# Design review: a minibinder against a cupredoxin family copper-binding protein

Target sequence: MIPMRFTPLKARLRTASFALIAGLGLALAGQAAGAPGAVQVTIKDFDFQPMAVSVPVGGSVTWKNLDGEPHTVTSTDGSFRSAALDEDDTYTFKFSKPGVYSYICTIHPKMRATITVK

Starting 94-residue binder: ERRRRRRLSREEAERFVRALRRLVRRRPGDPELRRKLFKLAERYVPEGERRPEDQRLYFRSLFRLFERFAGDGRDEEVEEIRRAFRRLFELLAQ

Here is the predicted structure of the unmutated complex.
Amino acid sequence: MIPMRFTPLKARLRTASFALIAGLGLALAGQAAGAPGAVQVTIKDFDFQPMAVSVPVGGSVTWKNLDGEPHTVTSTDGSFRSAALDEDDTYTFKFSKPGVYSYICTIHPKMRATITVK
Amino acid sequence: ERRRRRRLSREEAERFVRALRRLVRRRPGDPELRRKLFKLAERYVPEGERRPEDQRLYFRSLFRLFERFAGDGRDEEVEEIRRAFRRLFELLAQ
């Protein structure tokens, strides 16, 4: 029977697939919050996640509420205050001054977190 | 009586939250809703440490979770908690 020339080609495709999968996985894991100067905070299970984040001066933070309960994002120094955020609502604030900003949910004041702007 | 509505005292609110937790601990129900109810009850703060609008939202959220947990329950304990919520909302509406 004629030699099986086509068998090695299938093996090469499998090897190339490993490289493509790795590259694709990196791109999909590129994170919605990966943009320079933009950070996301998730409000989930009555907490801010993460509880401490940093942005550069001019950077933004976006909060998204994943709880079915409403939450607010309210700085202790009065620099920013959201309306009540229902499920899937977002709030974005751009920080123009360096410093450490403490904030709470005013509905659940034991929910505390910080933003460091430098 | 109807001309002077008393405010919700700290002791009354704390007693109410404790009674709610006792019922939720003992009663069969969705374990995820029970966990959320306990976690939300831990977020209670005394009157004056929260804006009136935010206090209404807190108790409204607690009520909505309790109703989902209690479902169609009509036993005396559940109805007592429902009556306490209605009274609470009347006081908070002032």
């Amino acid at each position: 029977m004629i030699p099986m020339r086509f068998t090695p080609l299938k093996a090469r495709l499998r090897t190339a697939s490993f490289a493509l999968i790795a590259g694709l996985g990196l791109a999909l894991a590129g994170q919605a919050a990966g943009a320079p100067g933009a950070v996301q905070v998730t409000i989930k299970d009555f907490d801010f996640q993460p509880m401490a984040v940093s942005v550069p001066v001019g950077g933004s933070v976006t909060w998204k509420n994943l709880d079915g309960e409403p939450h607010t994002v309210t700085s202790t120094d009065g620099s920013f205050r959201s309306a009540a955020l229902d499920e899937d609502d977002t709030y974005t604030f751009k920080f123009s001054k360096p410093g450490v900003y403490s904030y709470i949910c005013t509905i659940h004041p034991k929910m505390r977190a910080t933003i460091t702007v430098k | 009586e109807r001309r002077r509505r008393r405010r919700l005292s700290r002791e009354e609110a704390e007693r109410f939250v404790r009674a709610l937790r006792r019922l939720v601990r003992r009663r069969p129900g969705d374990p995820e809703l029970r966990r959320k109810l306990f976690k939300l009850a831990e977020r209670y703060v005394p009157e004056g440490e929260r804006r009136p609008e935010d206090q209404r939202l807190y108790f409204r959220s607690l009520f909505r979770l309790f109703e989902r947990f209690a479902g169609d329950g009509r036993d005396e304990e559940v109805e007592e908690i429902r009556r306490a919520f209605r009274r609470l909302f009347e006081l908070l509406a002032q």

The target was a cupredoxin family copper-binding protein from Pseudomonadota, or possibly one domain of it. The site lay mostly on loops, covering target Asp45 and Phe46, the strand residue Asp47, Gly68 to Pro70, Arg81, Ala84 and Thr106 to Met111. The binder faced it with helices 2 and 3 and their connecting loop.

All structures and binding outcomes here were computed, and none was measured. Each round made replacements in the template, the best binder up to that point, and was judged against it.

## Round 1: p.Glu42Lys

Binder Glu42, in helix 2, only grazed target Lys110. With lysine there, predicted affinity was lower. No reliable pose emerged, but repulsion between the two lysines was a plausible cause.

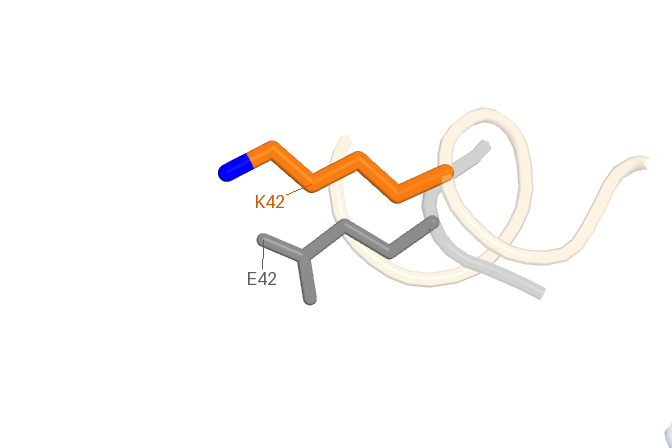
The p.Glu42Lys site, with the old side chain gray and the new one orange; target residues, blue in close-ups, are too distant to appear. In every panel, a dashed line is a polar contact in that particular model; the discussion ignores those that don't recur across predictions.

## Round 2: p.Lys39Asn + p.Val45Trp

Binder Lys39, in helix 2, formed salt bridges with target Asp45 and Asp47, hydrogen-bonded to the Asp45 backbone and lay against Phe46. Loop residue Val45 touched target Pro109. The variant was predicted to bind more weakly. Its placement was uncertain, and either lost charge pairing or tryptophan's bulk could have been responsible.

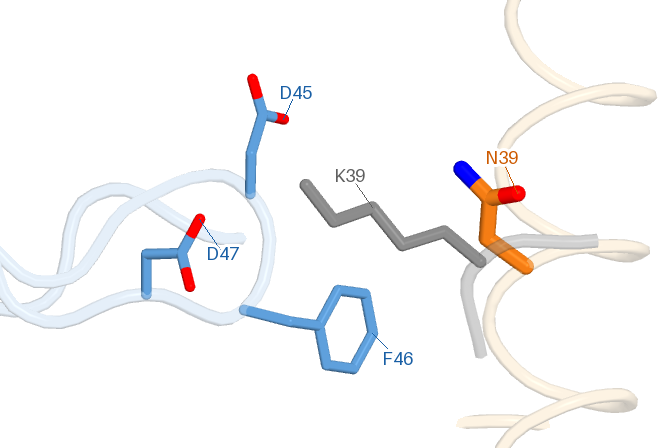
The p.Lys39Asn replacement with target Asp45, Phe46 and Asp47.

## Round 3: p.Glu42Asp

Binder Glu42, at the edge of target Lys110, was shortened with its charge intact. Predicted affinity was higher, and this became the template. Asp42 made a backbone hydrogen bond to Lys110, which may explain the gain. Elsewhere, binder Arg60 reached target Phe6, while binder Arg50 stopped packing against target Ile107.

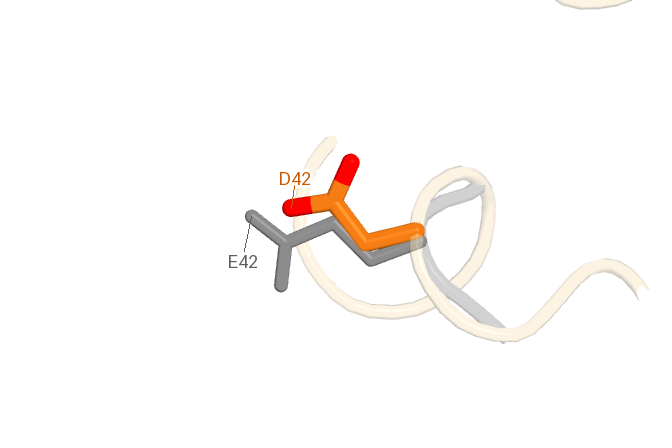
The p.Glu42Asp site, with the old binder overlaid on the new pose and no target residue in range.

## Round 4: p.Glu49Val

Glu49, in the binder's loop, had no lasting contact with the target. The valine variant was predicted to bind more tightly and was carried forward. Val49 rested against target Pro109, probably extending the nonpolar interface over the proline ring.

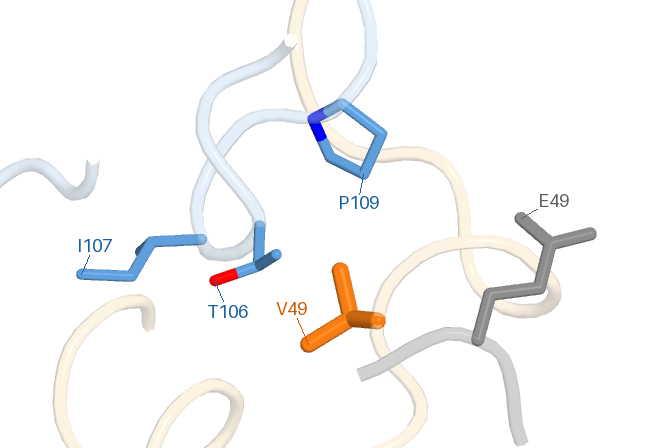
The p.Glu49Val replacement near target Thr106, Ile107 and Pro109, with the old binder overlaid on the new pose.

## Round 5: p.Arg60Ala

In this template, Arg60 of helix 3 no longer touched the target consistently. Alanine left predicted affinity about the same, and the template stood. Ala60 also found no steady partner, suggesting that the position contributed little.

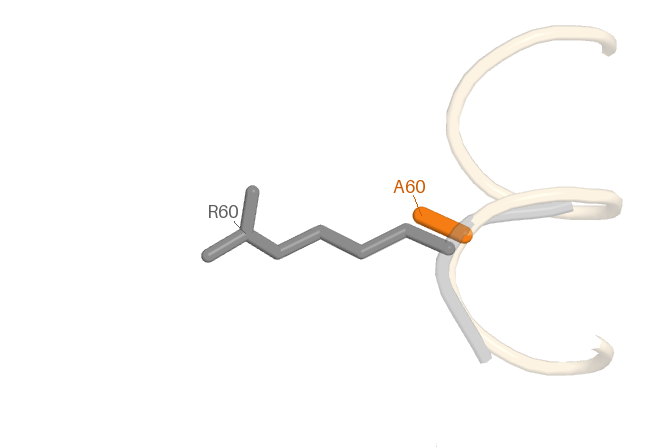
The p.Arg60Ala site, with no target residue near enough to draw.

## Round 6: p.Lys39Leu + p.Asp54Asn

Binder Lys39 paired with target Asp45 and Asp47. Asp54, in helix 3, hydrogen-bonded to target Thr106 and packed against it and Ile107. Predicted affinity was far lower, with no dependable pose. Both replacements removed an interface charge, so their effects could not be separated.

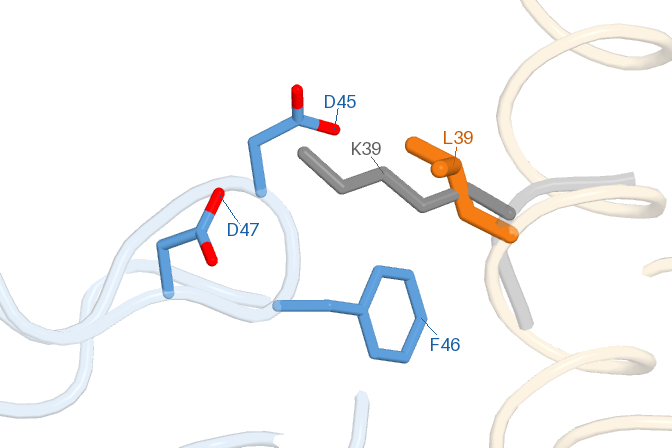
The p.Lys39Leu replacement on the earlier pose, with target Asp45, Phe46 and Asp47.

## Round 7: p.Asp54Ser

Binder Asp54, the partner of target Thr106 and Ile107, was now replaced alone. This variant was predicted to bind much more weakly and could not be placed with confidence. Serine, shorter and neutral, probably could not reproduce the carboxylate's interactions.

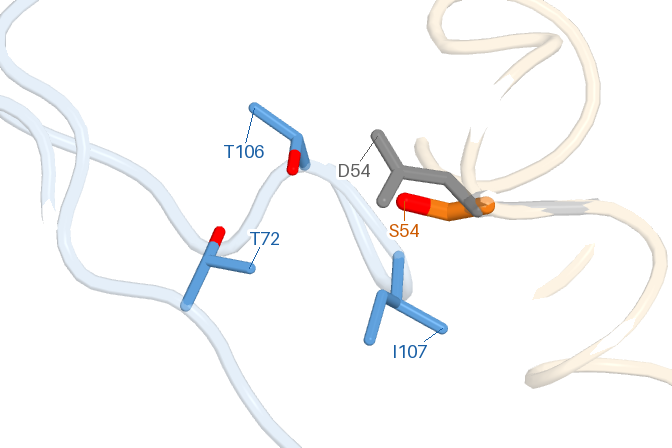
The p.Asp54Ser replacement on the earlier pose, with target Thr72, Thr106 and Ile107.

## Round 8: p.Leu57His

Binder Leu57, in helix 3, sat against target Pro70 and Ile107. Histidine gave far lower predicted affinity. The pose was unresolved, but a polar ring likely suited these two nonpolar neighbours poorly.

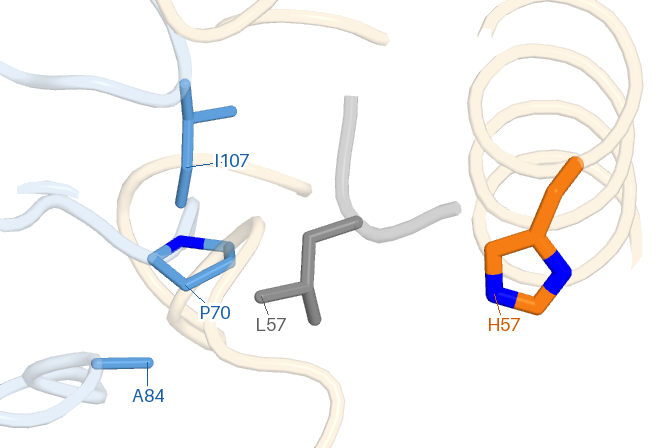
The p.Leu57His replacement on the earlier pose, with target Pro70, Ala84 and Ile107.

## Round 9: p.Arg35Ile + p.Leu57Phe

Binder Arg35, in helix 2, formed a salt bridge with target Asp45, while binder Leu57 covered target Pro70 and Ile107. The variant was predicted to bind far more weakly and had no trustworthy pose. The missing bridge, an ill-fitting aromatic ring or both may have been the cause.

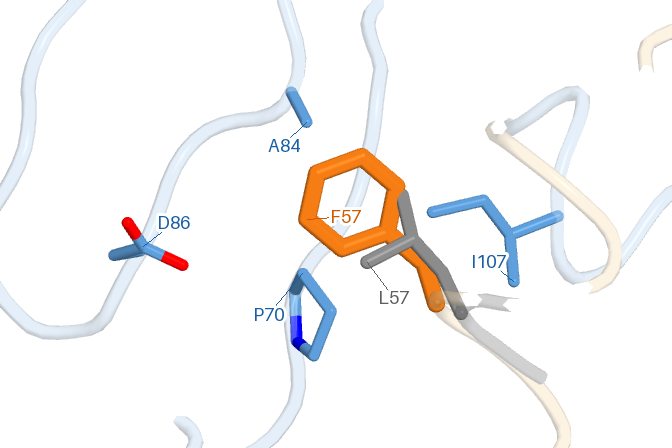
The p.Leu57Phe replacement on the earlier pose, with target Pro70, Ala84, Asp86 and Ile107.

## Round 10: p.Ser61Val

Binder Ser61, in helix 3, touched target Glu69. Predicted affinity was much lower with valine. Val61 reached target Glu69 and Pro70, and binder Leu65 met Glu69, but the binder shifted. Its Lys39 lost the bridge to target Asp47, and its Asp54 and Tyr58 left target Ile107 and His108, respectively. A branched side chain may have been too bulky here.

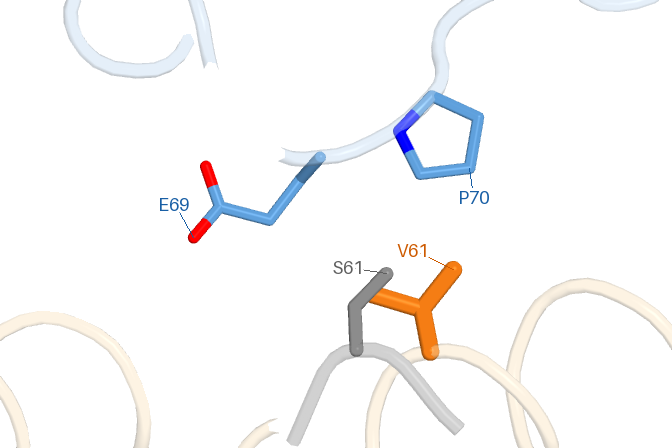
The p.Ser61Val replacement with target Glu69 and Pro70.

## Round 11: p.Arg35Val + p.Ser61Arg

Binder Arg35 paired with target Asp45, and binder Ser61 lay beside target Glu69. Replacing both made predicted affinity far lower and left the pose uncertain. Arginine could in principle pair with Glu69, but crowding or the lost Arg35 bridge may have outweighed any benefit.

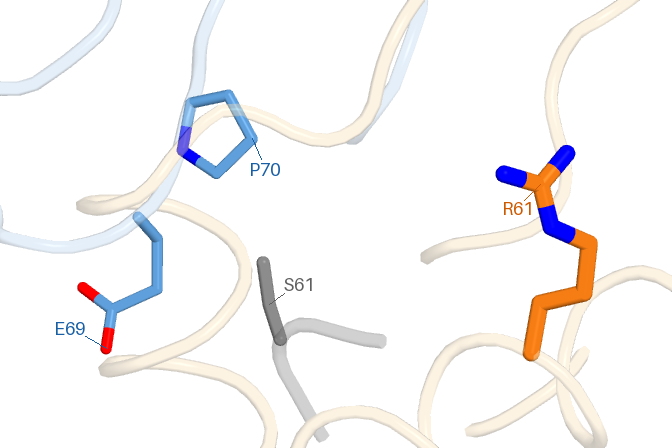
The p.Ser61Arg replacement on the earlier pose, with target Glu69 and Pro70.

## Round 12: p.Leu40Ala + p.Phe63Tyr

Binder Leu40, in helix 2, contacted target Phe46 and His108, whereas Phe63, in helix 3, had no stable target contact. The variant was predicted to bind much more tightly and became the template.

Ala40 kept only the Phe46 contact, and Tyr63 gained none. Binder Arg43 now packed against target Lys110 and Met111 and formed a backbone-to-backbone hydrogen bond with Lys110. The smaller alanine may have let helix 2 settle closer, though neither replacement was tried alone.

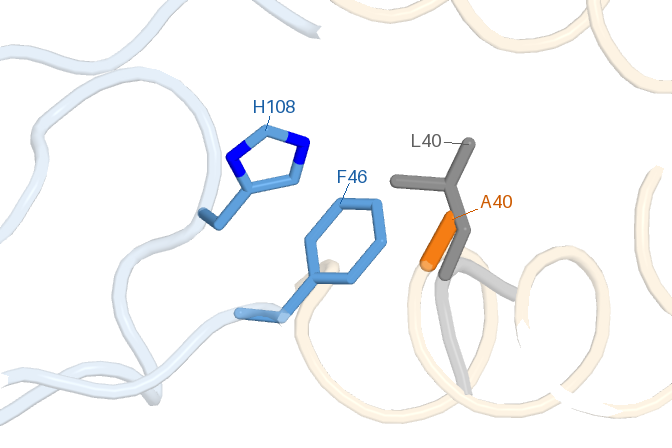
The p.Leu40Ala replacement with target Phe46 and His108.

## Round 13: p.Arg43Pro + p.Ser61Arg

Binder Arg43, in helix 2, bridged to target Asp47, hydrogen-bonded to the Phe46 and Lys110 backbones and lay along His108, Lys110 and Met111. Binder Ser61 touched target Glu69 and Pro70. Predicted affinity was far lower.

In a shifted pose, Pro43 held no steady contact and Arg61 kept only Pro70. Binder Val45, Asp54 and Leu65 also lost packing. Proline may have distorted the helix, and arginine may have crowded position 61.

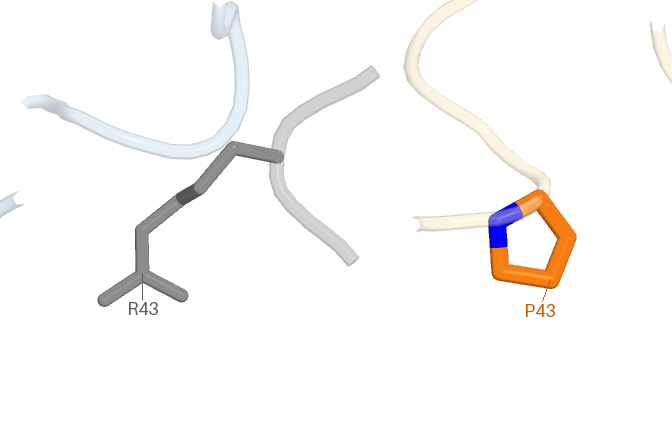
The p.Arg43Pro site, with the old binder overlaid on the new pose and no target residue in range.

## Round 14: p.Lys39Arg + p.Arg43Ala

Binder Lys39 paired with target Asp45 and Asp47, while binder Arg43 spanned target Phe46, Asp47, His108, Lys110 and Met111. Predicted affinity was essentially unchanged, and the template was kept. Ala43 touched only His108. Arg39 retained both salt bridges and added a hydrogen bond to the Phe46 backbone, perhaps compensating for Arg43.

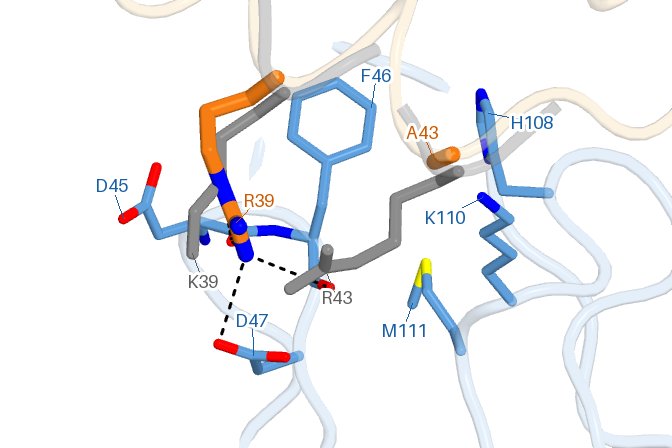
The p.Lys39Arg + p.Arg43Ala replacements with target Asp45, Phe46, Asp47, His108, Lys110 and Met111.

## Round 15: p.Val45Leu

Val45, in the binder's loop, by now leaned on target Lys110. The leucine variant was predicted to bind about as tightly and was not adopted. Leu45 touched target Pro109 as well, apparently to little effect.

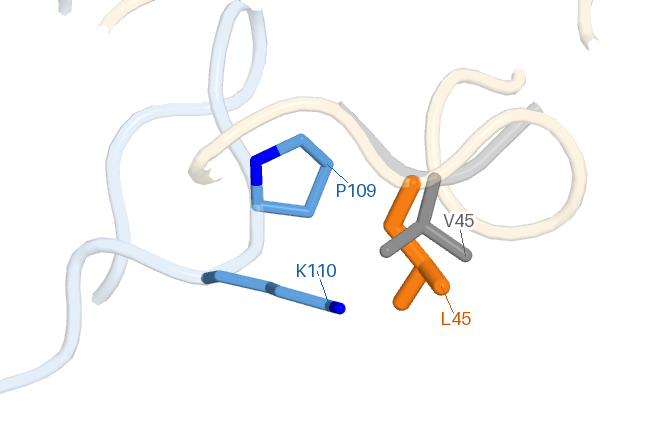
The p.Val45Leu replacement with target Pro109 and Lys110.

## Round 16: p.Val45Ser

The same binder valine, against target Lys110, was replaced with serine. Predicted affinity was higher, making this the new template. Ser45 touched target Pro109 and Lys110 just as leucine had, so contacts alone did not explain the gain. A small polar residue may have suited the loop better.

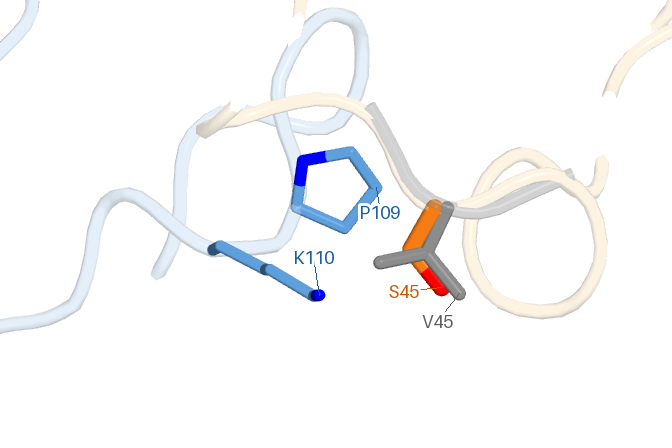
The p.Val45Ser replacement with target Pro109 and Lys110.

## Round 17: p.Arg43Leu

Binder Arg43 still linked target Phe46 and Asp47 with His108, Lys110 and Met111. With leucine, the design was predicted to bind more weakly. Leu43 packed against Phe46, Lys110 and Met111 without the salt bridge or hydrogen bonds. Binder Lys36 reached target Phe46, but binder Ser45 lost both contacts. The missing polar bonds probably mattered, with no Arg39 to compensate.

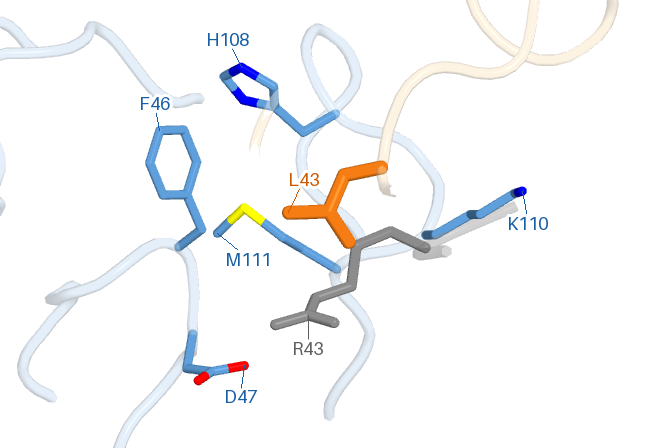
The p.Arg43Leu replacement with target Phe46, Asp47, His108, Lys110 and Met111.

## The final design

The best design came from round 16 and carried p.Leu40Ala + p.Glu42Asp + p.Val45Ser + p.Glu49Val + p.Phe63Tyr. Its interface was modelled with confidence, and it was predicted to bind far more tightly than the starting binder.

Final sequence: ERRRRRRLSREEAERFVRALRRLVRRRPGDPELRRKLFKAADRYSPEGVRRPEDQRLYFRSLYRLFERFAGDGRDEEVEEIRRAFRRLFELLAQ

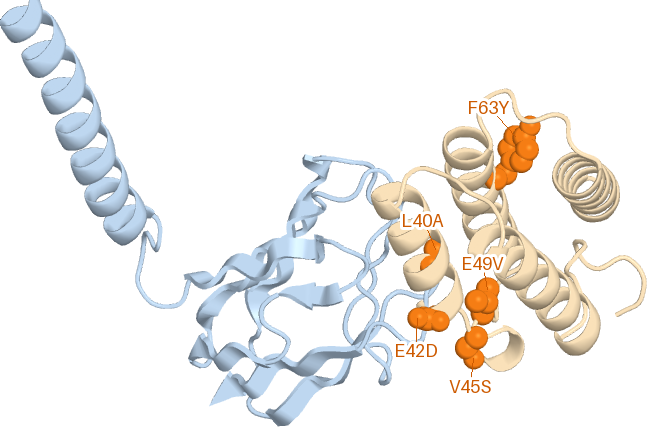
The whole final complex, with the target pale blue, the binder pale orange and side chains that differ from the start as orange spheres.

## What this target wants from a binder

On binder helix 2, the predictions favored positive side chains at 35, 39 and 43, facing target Asp45 and Asp47, although only 43 was tested alone. Losing Arg43 was tolerated only as alanine alongside Arg39. They also favored aspartate over glutamate or lysine at 42, and a small Ala40 against target Phe46, introduced together with Tyr63.

In the binder's loop, they favored nonpolar Val49 on target Pro109 and small, polar Ser45 beside target Pro109 and Lys110.

On helix 3, they favored keeping Asp54 for target Thr106, aliphatic Leu57 for target Pro70 and Ile107, and small Ser61 beside target Glu69. The changes to avoid were neutral residues at 54, rings at 57 and added bulk at 61: every variant carrying one had far lower predicted affinity.